User: How can a small helical protein hold a site that mixes oily, aromatic side chains with clusters of charge? The target is the LPS-assembly lipoprotein from Rhodobacterales, and the binder is a 64-residue minibinder.

Target: MWWRRATEALVGWVKPNLRRATRWVAPALLLAACGFAPLYGPGGPGDTLHGQIEIAEPTTENEFEFVARVETRLGRAAAAPMRLDYTITTRSDGLAITADQETQRYNLIGEVRYQVTDTTTGNVLSTGQTNSFTSFSATGTTVATTTAERDARKRLMVILADQAVTHLLASAETFLP

Starting binder: SHTMMQFVQYLAQMSDEELERVHDLREEKMANASPEQMKALEEFDREYMAFYEEMAPPMAADNQ

Advisor: It must cover the nonpolar surface while giving polar groups partners to replace water. The binder starts against a hydrophobic target helix bearing W3 and L10, and an acidic stretch around E57 and E61. All structures and binding changes here are computed, not measured.

User: What verdict does the first trial, A56E/P58V, get?

Advisor: Favourable; predicted binding goes up, and the pair enters the working design. In binder helix 3, position 56 has no lasting contact either way, while V58 newly grazes target W13. Removing proline may steady the helix, but neither mutation is tested alone.

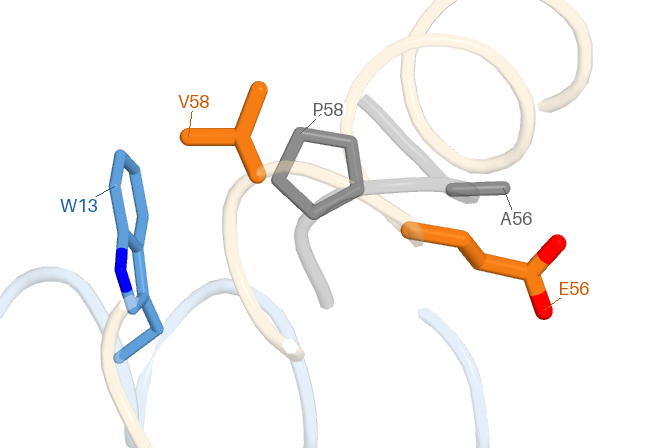
A56E/P58V near target W13, with old side chains gray, new ones orange and target residues blue. The close-ups each come from a single predicted structure, whose polar contacts are dashed; the discussion ignores those that don't recur across predictions.

User: Is F44H harmful or helpful?

Advisor: Helpful, the prediction says, so it stays. In helix 3, phenylalanine lies against target T59, T60 and E61. Histidine keeps the T60 contact and hydrogen-bonds to target W3 and the E61 backbone, suggesting that a polar ring suits this spot.

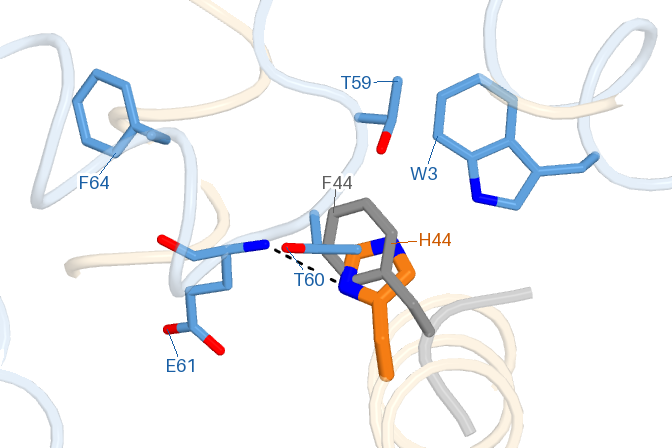
F44H with target W3, T59, T60, E61 and F64.

User: True or false: H23F/H44F weakens binding.

Advisor: True, predicted binding is far weaker, and the pair is dropped. H23, in helix 2, had touched target W3, R4 and T7, and phenylalanine cannot make H44's hydrogen bonds. No reliable placement emerges, and this trial cannot separate the mutations.

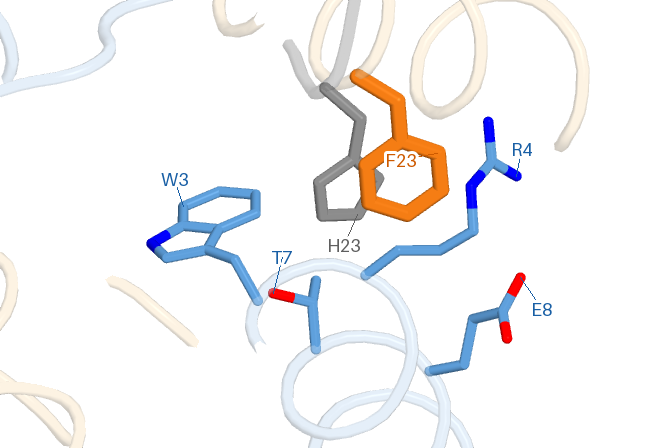
H23F beside target W3, R4, T7 and E8.

User: Does Y10L/Q13L strengthen the hold?

Advisor: No, it is predicted to be far weaker, with no dependable pose. In helix 1, Y10 rests against target P58, F64 and R76 and hydrogen-bonds to E71, while Q13 bonds to target R76. Leucines cannot supply those bonds, a plausible cause, so both originals stay.

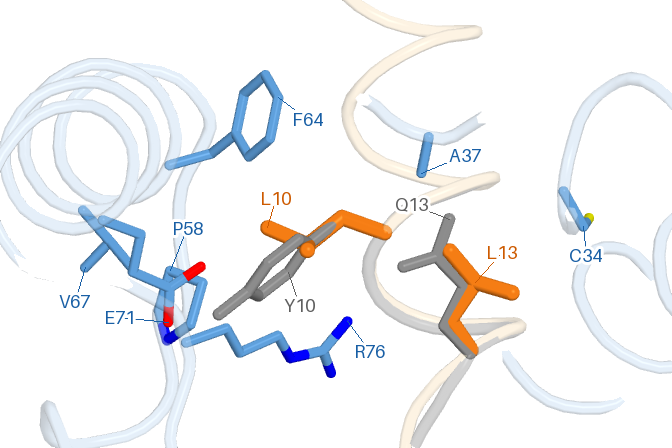
Y10L/Q13L laid onto the earlier pose, near target P58, F64, E71 and R76.

User: Is L25H predicted to be the better binder?

Advisor: No, predicted comparable, so leucine remains. It touches target E57 from helix 2, whereas histidine bonds to that residue's backbone and meets target T59. The new bond may merely replace one to water.

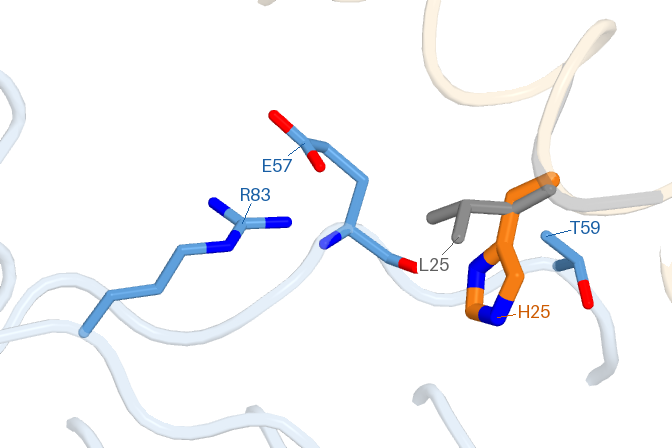
L25H with target E57, T59 and R83.

User: Does M55E bind better than the working design?

Advisor: No, they are computed to be on par, and methionine stays. Its contact from helix 3 with target L10 becomes a glancing one with L10 and W13. Binder H44 also loses its bond to target W3, so that bond alone may not be decisive.

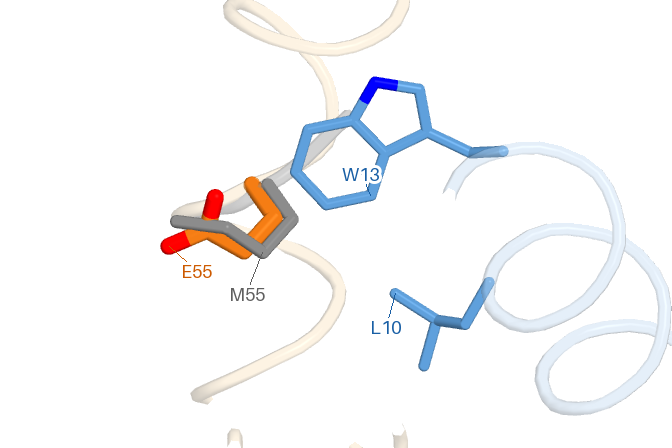
M55E beside target L10 and W13.

User: What is the verdict on L11Y/Y52W?

Advisor: Unfavourable; predicted binding goes down, and neither is kept. In helix 1, Y11 turns faint contacts into packing against target W3, T7 and P58, bonding to the P58 backbone. In helix 3, W52 adds target W2 to A6 and L10. However, binder T3 loses target F64 and E65, so the extra bulk may displace helix 1.

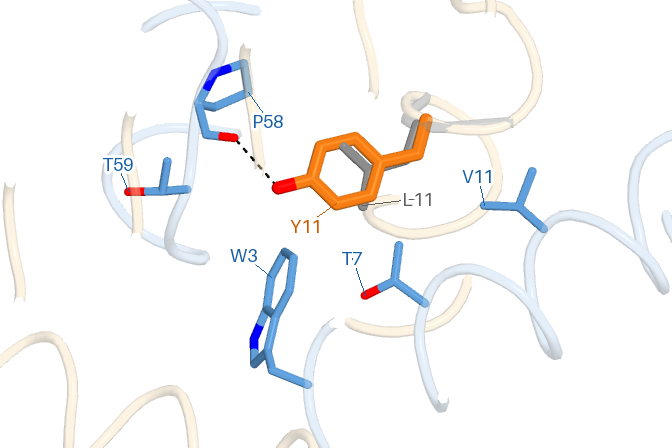
L11Y among target W3, T7, V11, P58 and T59.

User: Is M49Y harmful or helpful?

Advisor: Very harmful in the prediction, so it is discarded. Methionine in helix 3 lies against target W2, whereas tyrosine only brushes target V11 in a shifted pose. Helix 1 also loses contacts with target W3, L10 and V11. Perhaps the rigid ring cannot fit where a flexible chain does.

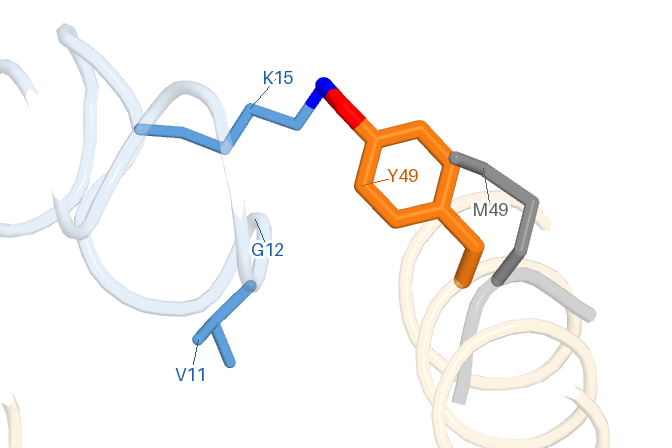
M49Y with the old binder laid onto the new pose, near target V11, G12 and K15.

User: True or false: A12Y makes a weaker binder.

Advisor: True, far weaker by prediction, so alanine stays. It sits in helix 1 against target V11 and V14. Tyrosine yields no trustworthy pose, probably because there is too little room.

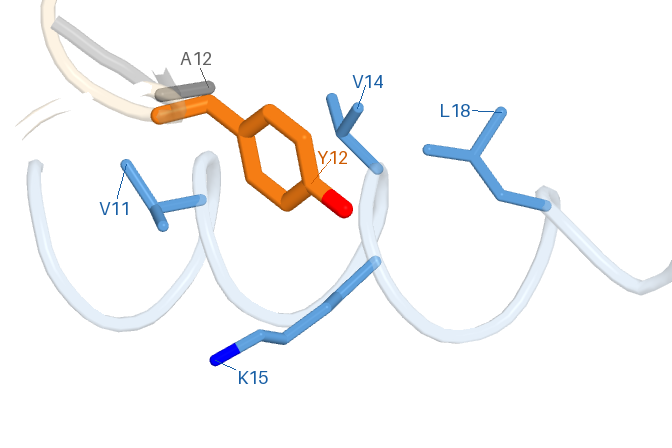
A12Y near target V11, V14, K15 and L18.

User: Does M14H strengthen binding?

Advisor: No, modelled binding gets weaker, and methionine is retained. This loop residue trades packing against target E57 for a hydrogen bond to it, plus a backbone bond to target K15. Meanwhile, binder Y10 and T3 lose their bonds to target E71 and E65, which may outweigh the gains.

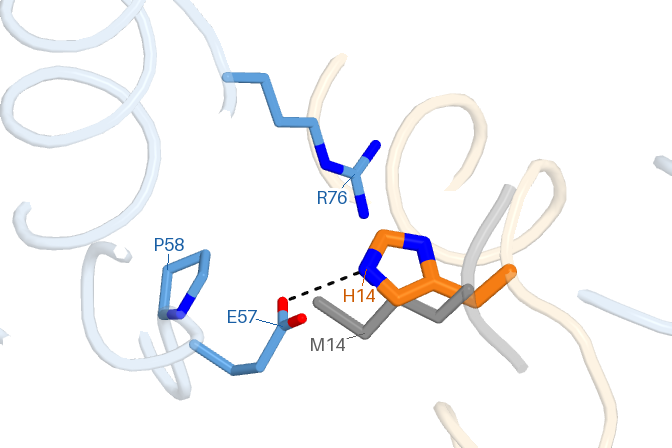
M14H with target E57, P58 and R76.

User: Is H23F alone predicted to be better?

Advisor: Yes, predicted better, and it joins the working design. Phenylalanine keeps histidine's contacts with target W3, R4 and T7 and reaches E8, plausibly covering their nonpolar parts better. The earlier H23F/H44F loss therefore points to removing H44, at least alongside F23.

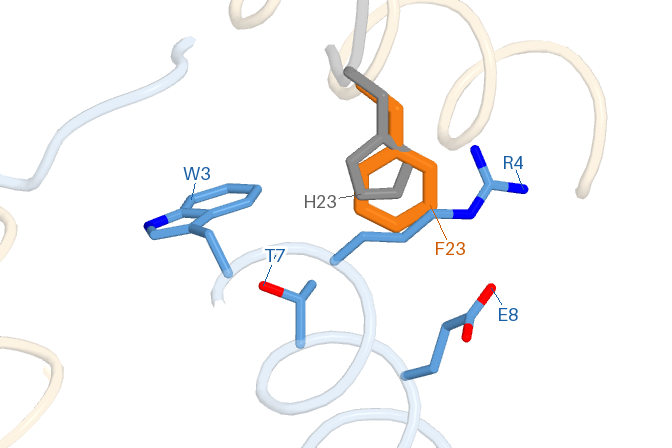
H23F against target W3, R4, T7 and E8.

User: Does T3F improve on that design?

Advisor: No, they are predicted to be on par, so threonine stays. At the start of helix 1, it touches target E61 and F64 and bonds to E65. Phenylalanine instead meets target R150, D151 and K154, apparently an even trade.

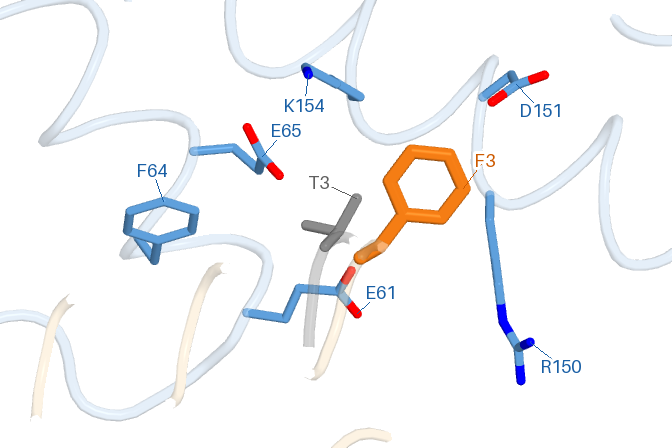
T3F with target E61, F64, E65, R150, D151 and K154.

User: What verdict would you give E18D/L25Q?

Advisor: Unfavourable; computed binding falls, and the pair is set aside. In helix 2, E18 sits near the like charges of target E54 and E57, and aspartate remains near E57. Q25 replaces leucine's light contacts with a hydrogen bond to target E57, while binder T3 loses target F64. These changes do not clearly explain the decline.

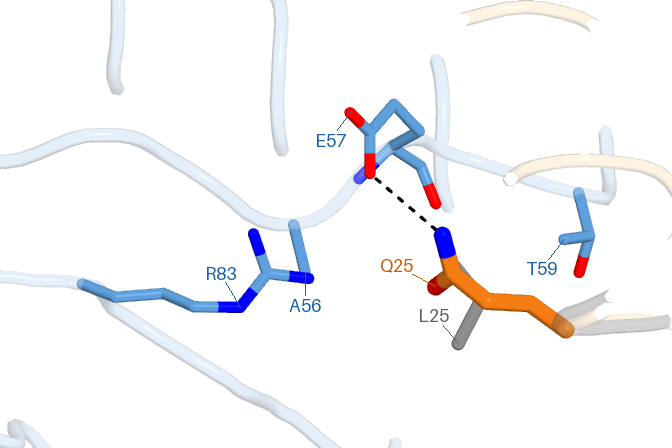
L25Q near target A56, E57, T59 and R83.

User: Is F23L/Y48F harmful or helpful?

Advisor: Severely harmful, the model suggests, with no credible pose, so neither is adopted. Leucine removes the ring covering target W3, R4, T7 and E8. Y48, in helix 3, contacts target W2, W3, T7 and L10, and phenylalanine lacks the hydroxyl that bonds to T7. Either loss could be responsible.

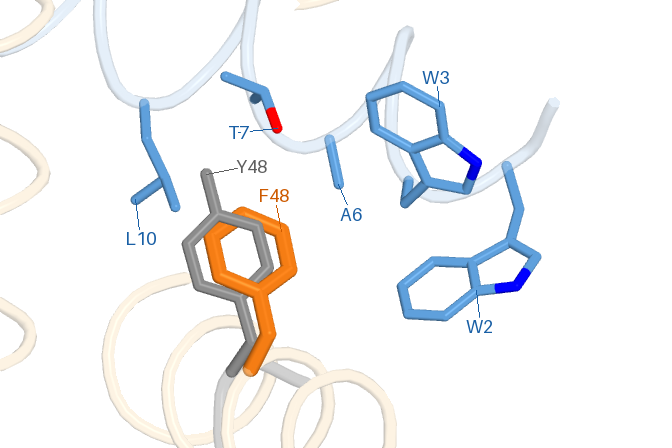
Y48F among target W2, W3, A6, T7 and L10.

User: True or false: E18Y/A40E weakens binding.

Advisor: False, predicted binding is stronger, and both are carried forward. Y18 removes a negative charge beside target E54 and E57, lies against both and hydrogen-bonds to E54. In helix 3, A40 had no stable contact, but E40 reaches target T89 and bonds to N62 and T90. Either or both may account for the gain.

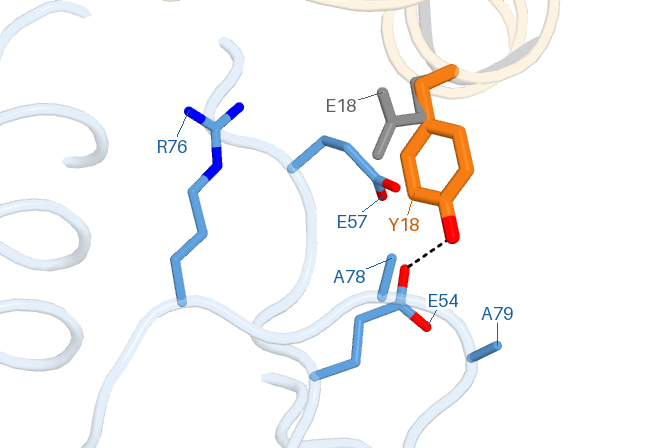
E18Y with target E54, E57, R76, A78 and A79.

User: Does L25Q/F51Y strengthen the hold?

Advisor: No, predicted binding stays roughly level, so the working design stands. Q25 trades leucine's packing against target E57 for faint contacts around it, and helix 3 position 51 touches target L10 with either ring. This tolerance casts suspicion on E18D in the earlier pair, though the backgrounds differ.

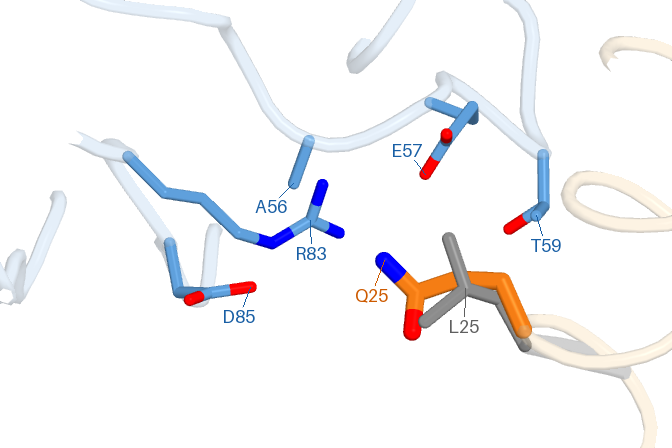
L25Q beside target A56, E57, T59, R83 and D85.

User: Which design is best overall?

Advisor: The one carrying E18Y/H23F/A40E/F44H/A56E/P58V, predicted to bind far better than the start.

Final binder: SHTMMQFVQYLAQMSDEYLERVFDLREEKMANASPEQMKELEEHDREYMAFYEEMEPVMAADNQ

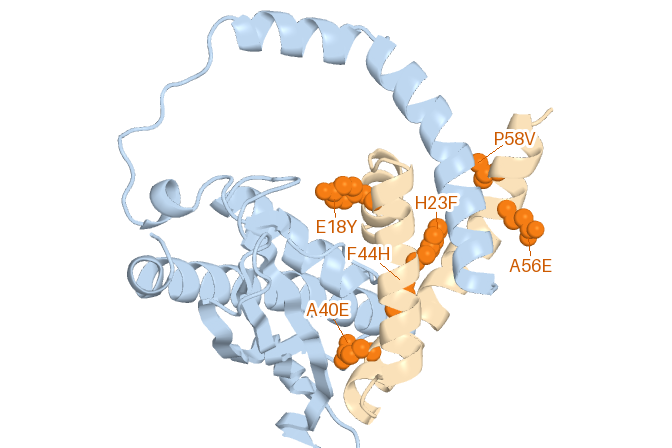
The whole final complex, with the target pale blue, the binder pale orange and side chains that differ from the start as orange spheres.

User: What does this target want from a binder?

Advisor: Along the target's hydrophobic helix, the predictions favor phenylalanine at binder position 23, flexible methionine at 49 and small alanine at 12, with Y48 covering target W3 and L10.

Around the acidic stretch, they favor side chains that both pack and hydrogen-bond: histidine at binder position 44 and, on evidence from paired mutations, Y10 with Q13 and Y18 with E40. Binder positions 3, 25, 51 and 55 tolerate the substitutions tried.

They disfavor tyrosine at binder positions 12 or 49, histidine at 14, enlarging 11 and 52 together, and probably an acid at 18 facing target E54 and E57. Added contacts are no guarantee of better predicted binding, especially when existing ones are lost elsewhere.